Interviewer: The starting design is a nanobody against a Tir chaperone family protein from Arsenophonus.

The target sequence is MHQLAIFHQKVSLLFNHIGLEPIEKTSKQEAFSLTIDNKFYFYLGLIDQFDWYIFTDLGHVNELTQKNITILSLLHFNNLTQLRWQPIAALNEEQHLILWVKLPLYEINTYEIIDTFELLLEKSEQCVAEK

The nanobody sequence is QVQLVESGGGLVQPGGRLRLSCAASGFNGSAFFMQWYRQSPGTERELVAAINGFIGSKDYGDSVKGRFTISRDNAKTTVYLEMNSLKPEDTATYYCSAIEGPKAYWGRGTQVTVSS

The predicted pose of the binder on its target:
């Protein structure tokens, strides 16, 4: 019950960072989305009393750069890092490139949430860069 | 210009079955999280069912657990509500809902009437 209120608080902090209005007090929604530059779409959702997530769908892997190079880049992307909340690159059942991170509801501060989102955005921009 | 179009409502006898459909279009990304709500005149909208296509979870309102089933097609453009063992108290307008930004978007609704 109160995990929904905490989730809404965490989402509202991120929305405020990017200039969006906070979640309405009466909301019972367990999922939200946000859009950056009318190009990148991020989805946020509550998992359970412990965790929530942020993910983006970057489209079919065949529509990105060369397939074999893209697959190798995904493996490099997922190398272990020192990040507490490391983003993960994956392919879904429809062979779309998904970037996601799982986050705790507790023991994560505003700066960590914003830094994690900015990293997801940076990686998303790198994956779809043309030229 | 998110669009949600419900269909499949109608008049049915108590104990009957219906399948509602919701076609989603106009989202800039994926409609991965979709919900069914219902509303009777003079009441607030209530959650009936929700499906999360990313984590694969489904949630139901207490009054419909065990009788209703939410599902979606693999193309993730249509969500369904299978309604079994219908009761007169299930009479309502059923709305499909999906998220864009901080707000939910709604279809126009489809009427379900459970009566003799």
């Amino acid at each position: 019950m109160h995990q929904l209120a905490i989730f809404h608080q965490k989402v509202s902090l991120l929305f405020n960072h990017i200039g969006l209005e906070p979640i309405e007090k009466t909301s019972k929604q367990e999922a939200f989305s946000l859009t950056i530059d009318n190009k990148f779409y991020f989805y946020l959702g509550l998992i359970d009393q412990f965790d929530w997530y942020i993910f983006t769908d970057l489209g079919h892997v065949n529509e990105l750069t060369q397939k074999n190079i893209t697959i190798l880049s995904l493996l490099h992307f997922n190398n272990l890092t020192q990040l507490r909340w490391q983003p993960i690159a994956a392919l879904n059942e429809e062979q779309h490139l998904i970037l996601w991170v799982k986050l705790p509801l507790y023991e994560i501060n505003t700066y960590e949430i914003i830094d994690t989102f900015e990293l997801l955005l940076e990686k998303s921009e790198q994956c779809v860069a043309e030229k | 210009q998110v669009q949600l179009v419900e269909s499949g409502g109608g008049l049915v006898q108590p104990g009957g079955r219906l399948r509602l459909s919701c076609a989603a279009s106009g989202f800039n990304g994926s409609a991965f999280f979709m919900q069914w709500y219902r509303q009777s005149p003079g009441t607030e909208r209530e959650l009936v069912a929700a499906i999360n296509g990313f984590i694969g979870s489904k949630d139901y309102g207490d009054s419909v657990k065990g009788r209703f089933t939410i599902s979606r097609d693999n193309a993730k453009t249509t969500v369904y509500l299978e309604m079994n063992s219908l009761k007169p108290e299930d009479t309502a307008t059923y709305y499909c809902s999906a998220i864009e930004g901080p707000k939910a978007y709604w279809g126009r609704g489809t009427q379900v009437t459970v009566s003799s």

How does it sit?

Designer: It lies across the target's beta strands. Numbered sequentially, not by an antibody scheme, binder F32 in CDR1 and F54 in CDR2 cover an aromatic patch of target Y43, Y53, F55 and W100. In CDR3, binder G101 pairs its backbone with target S33. All structures and outcomes here are computed, so each verdict reflects a prediction rather than a measurement.

Interviewer: What does the binder mutation F54M do?

Designer: It is computed to be highly unfavorable. The phenylalanine rests against target Y53, F55 and W100, and with methionine the nanobody cannot be placed reliably. A flexible chain probably substitutes poorly for a flat ring among those aromatics.

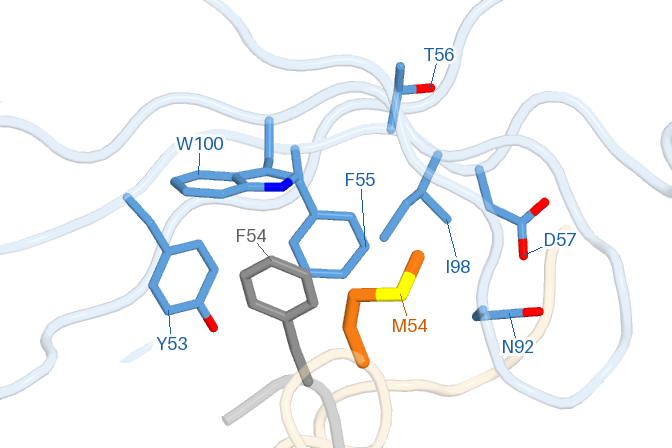
F54M is shown near target Y53, F55 and W100, with the old side chain gray, the new one orange and target residues blue. Throughout, dashed lines are the polar contacts of just the one model drawn; the text follows the consensus of the predictions, so the two can differ.

Interviewer: And I55V/G101P?

Designer: This variant is expected to be a much weaker binder, and its placement is uncertain. Valine shortens a side chain touching target I47 and Y53, while proline removes the backbone NH available to target S33. Either could be responsible.

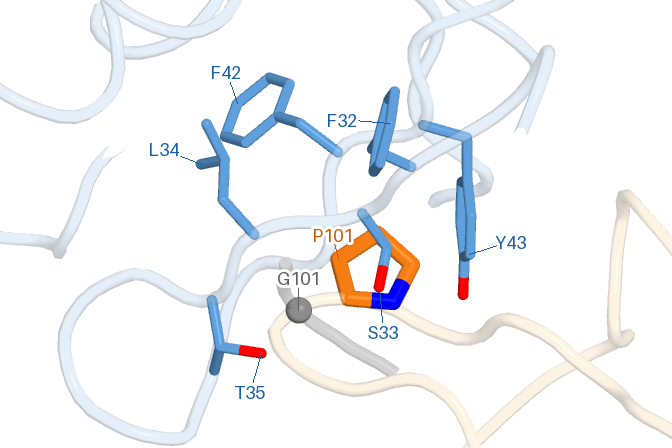
G101P is overlaid on the earlier pose beside target F32, S33 and L34.

Interviewer: What about G101I alone?

Designer: That too is computed to be very unfavorable, leaving no dependable binding mode. Glycine presumably lets the loop approach target S33 closely enough for backbone pairing, which a bulkier residue would obstruct.

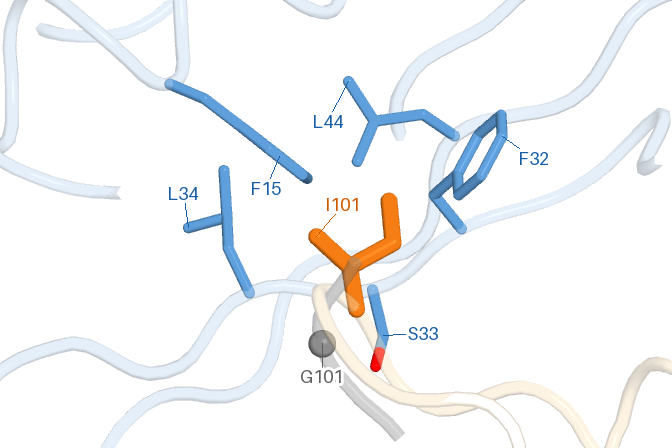
G101I is overlaid on the earlier pose near target F15, F32 and S33.

Interviewer: How does F32H/F54S fare?

Designer: A far weaker binder is expected. The original rings both meet target Y53 and F55, and with smaller, more polar replacements no clear pose emerges. Lost hydrophobic contact is a likely cause, though the mutations' effects cannot be separated.

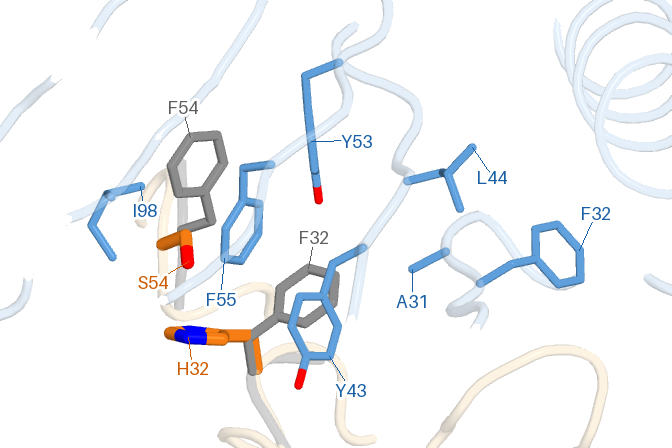
F32H/F54S is superimposed on the earlier pose, with target Y43, Y53 and F55.

Interviewer: What happens with S30V/Q35N?

Designer: The pair is computed to be favorable and becomes the working design. Binder V30 keeps serine's backbone hydrogen bond to target Y43, while the shorter N35 gives up the bond to target Q29. Nearby, binder F32 gains contact with target D57, and binder F33 with target Y43 and Y53. CDR1 may be better seated, but neither mutation can claim that alone.

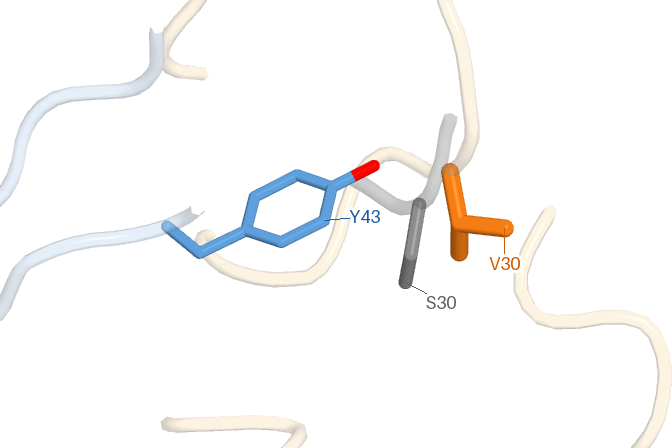
S30V is shown beside target Y43.

Interviewer: From there, what does F32Y do?

Designer: It is expected to give a stronger binder, and it joins the working design. The ring still lies against target Y43, F55 and D57, and now hydrogen bonds to D57. Tyrosine seems to suit this boundary, offering a ring to the aromatics and a hydroxyl to the acid.

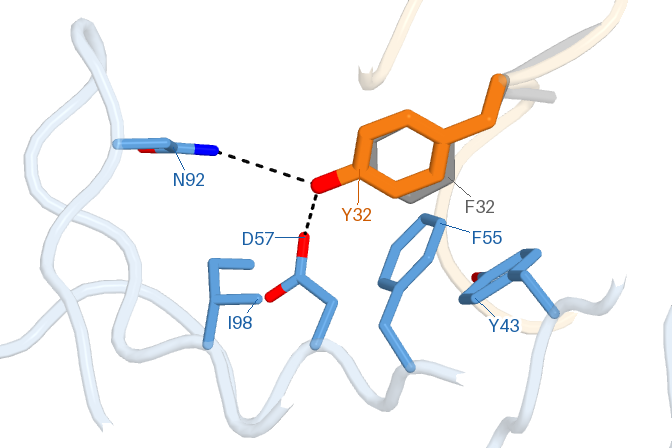
F32Y is shown among target Y43, F55, D57 and N92.

Interviewer: And G29R/F54M?

Designer: It is computed to be much less favorable than the working design. Binder G29 only grazes target Y41 and Y43, and the variant's pose is too uncertain to say what arginine does. Losing the F54 ring, already damaging by itself, could explain the result.

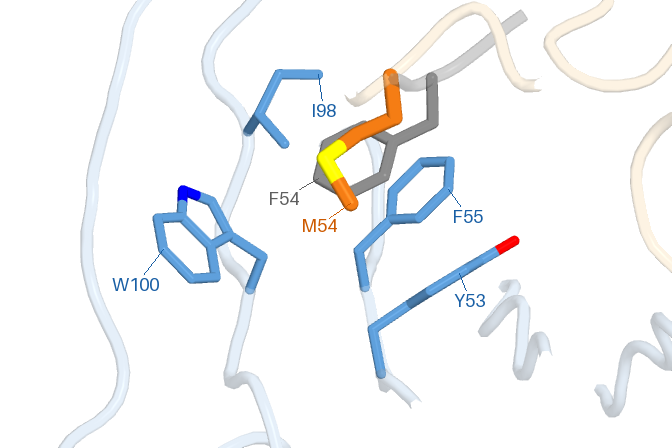
F54M is drawn with target Y53, F55, I98 and W100.

Interviewer: What about G29R/I55P?

Designer: This is expected to be a much weaker binder. R29 settles against target Y41, and P55 brushes target N92, whereas I55 has no stable contact in the working design. Binder A104 gains packing against target Q29, but binder I99 loses it, and the hydrogen bonds from binder V30 to target Y43 and binder N52 to target Y53 disappear. Proline may distort CDR2, although it is not tested alone.

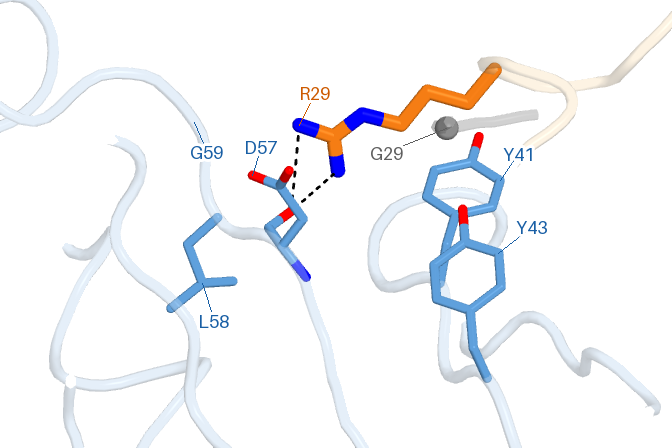
G29R is shown near target Y41, Y43 and D57.

Interviewer: How does F54M/A104P compare?

Designer: The combination is computed to be strongly unfavorable. Methionine reaches target F55, I98 and W100 but misses Y53. Binder P104 lacks alanine's backbone hydrogen bond to target Q29, and binder I99 also leaves that residue. This again fits a need for the ring at position 54, though proline may contribute.

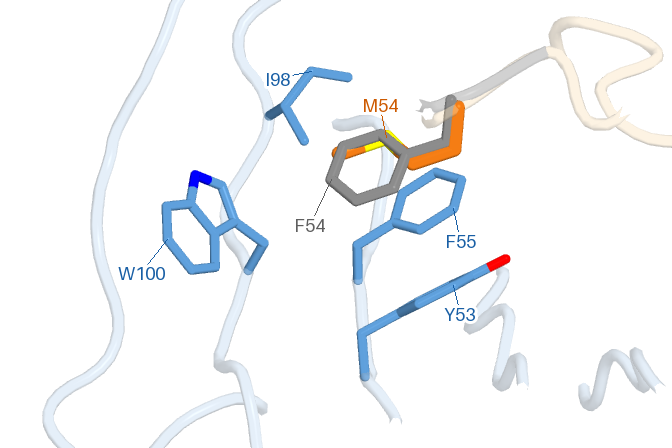
F54M appears alongside target Y53, F55, I98 and W100.

Interviewer: And V30I/N52W?

Designer: A weaker binder is expected. I30 keeps the backbone bond to target Y43 and adds contact with target D57, but W52 loses asparagine's hydrogen bond to target Y53 and finds no lasting partner. Binder F54 trades target Y53 for I98, and binder A104 replaces I99 in packing against target Q29. The looser hold on Y53 plausibly outweighs the gains.

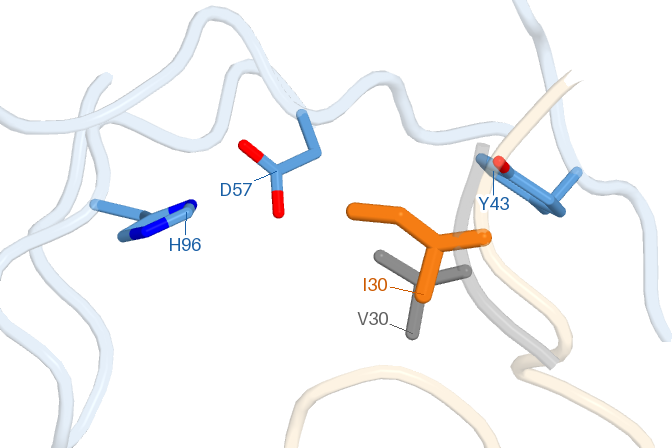
V30I is shown with target Y43, D57 and H96.

Interviewer: What does P102D/K103E do?

Designer: It is computed to be about neutral, so the working design stays. The original residues only skim the target. D102 now lies against target F15 and F32, and E103 makes a backbone hydrogen bond to target Q29, while binder I99 loses target F32. These changes may cancel, and neither new charge forms a salt bridge.

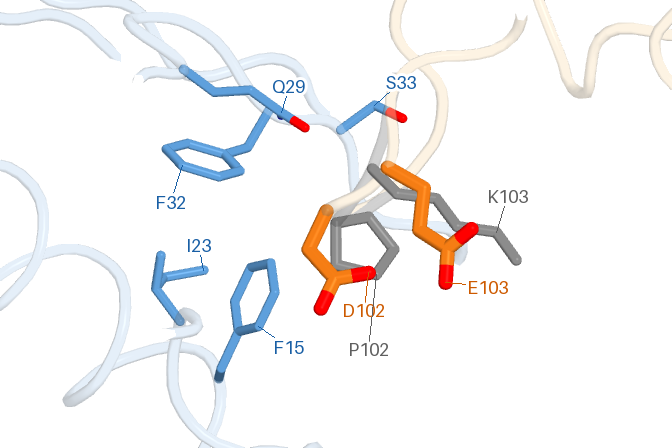
P102D/K103E is shown near target F15, Q29 and F32.

Interviewer: And V30G?

Designer: That mutation is computed to be unfavorable. The backbone bond to target Y43 survives, so the contacts do not explain it. Glycine might make CDR1 too flexible.

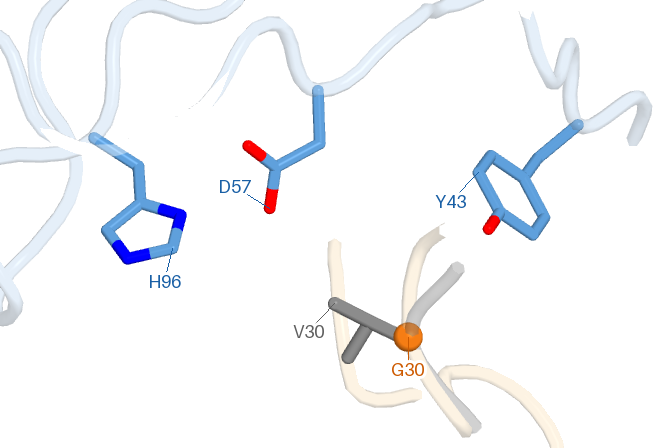
V30G is drawn beside target Y43, D57 and H96.

Interviewer: What about F33I/P102S?

Designer: The variant is expected to be a far weaker binder. Binder F33 spans target A31, Y43 and Y53, whereas isoleucine reaches only A31. S102 makes closer contact with target F32 than proline does. The lost aromatic packing looks the likelier cause, though the pair cannot prove it.

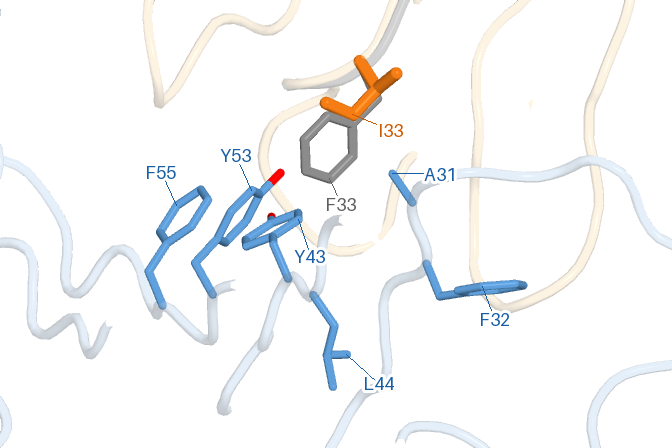
F33I is shown with target A31, Y43 and Y53.

Interviewer: And F33A/P102G?

Designer: It is also computed to be very unfavorable, and the nanobody shifts. A33 touches target A31 and F32 but neither tyrosine, and G102 only brushes target F15 and E21. Binder I99 gains backbone pairing with target S33, while binder G101 loses a bond there. Binder Y32 loses its packing against target D57, binder A104 loses its bond to target Q29, and binder D59 nears the like-charged target E30. The F33 ring may help hold the pose.

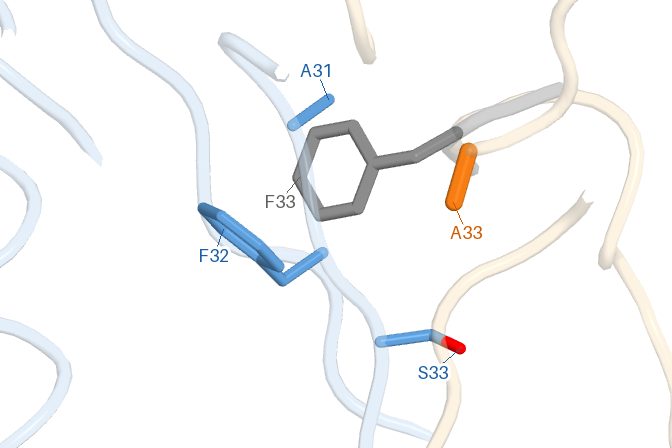
F33A is shown near target A31, F32 and S33, with the old binder laid onto the new pose.

Interviewer: How does G29R/A104P fare?

Designer: It is expected to be a stronger binder and becomes the working design. Where glycine hardly reaches the target, R29 lies along target Y41, D57, L58 and G59, forming a salt bridge with D57 and a hydrogen bond to its backbone. P104 rests against target Q29 instead of hydrogen bonding to it. Binder V30 exchanges its bond to target Y43 for contact with E94, and binder F54 adds target I98, although binder D59 approaches target E30. The salt bridge is an appealing explanation, but neither mutation is isolated, and each appears in poor variants with other partners.

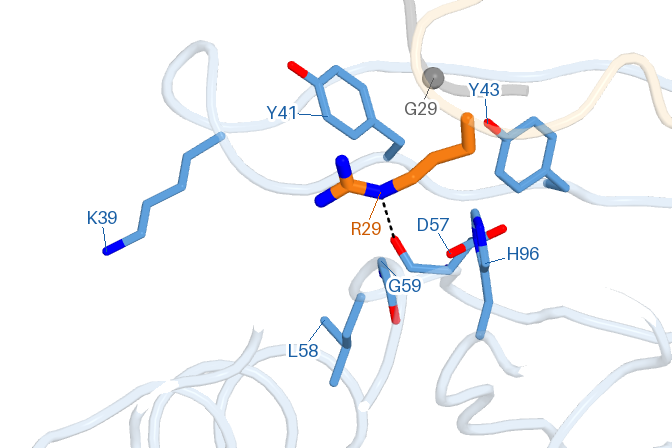
G29R is shown among target Y41, D57, L58 and G59.

Interviewer: Which design is best overall?

Designer: The one carrying G29R/S30V/F32Y/Q35N/A104P, which is expected to be a much stronger binder than the start and has a confidently predicted interface.

Its sequence is QVQLVESGGGLVQPGGRLRLSCAASGFNRVAYFMNWYRQSPGTERELVAAINGFIGSKDYGDSVKGRFTISRDNAKTTVYLEMNSLKPEDTATYYCSAIEGPKPYWGRGTQVTVSS

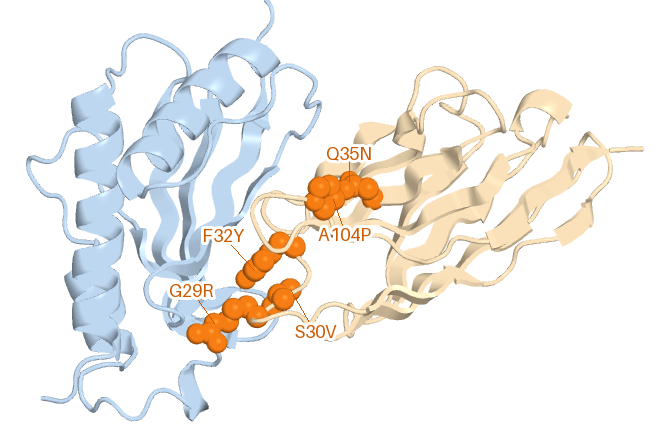
The whole final complex shows the target in pale blue and the binder in pale orange, with side chains that differ from the start as orange spheres.

Interviewer: So what does this target want from a binder?

Designer: The predictions favor aromatic rings at binder positions 32, 33 and 54, covering target Y43, Y53, F55 and W100. Beside that patch, they favor partners for target D57: tyrosine at binder 32 and, together with proline at 104, arginine at 29. They support keeping binder G101 for backbone pairing with target S33, and probably binder N52 for its bond to target Y53. Valine is preferred to glycine at binder 30, while 102 and 103 tolerate an acidic pair. They argue against replacing the F54 ring or adding bulk at 101 and, from paired mutations only, against shrinking F33 or placing tryptophan at 52 or proline at 55.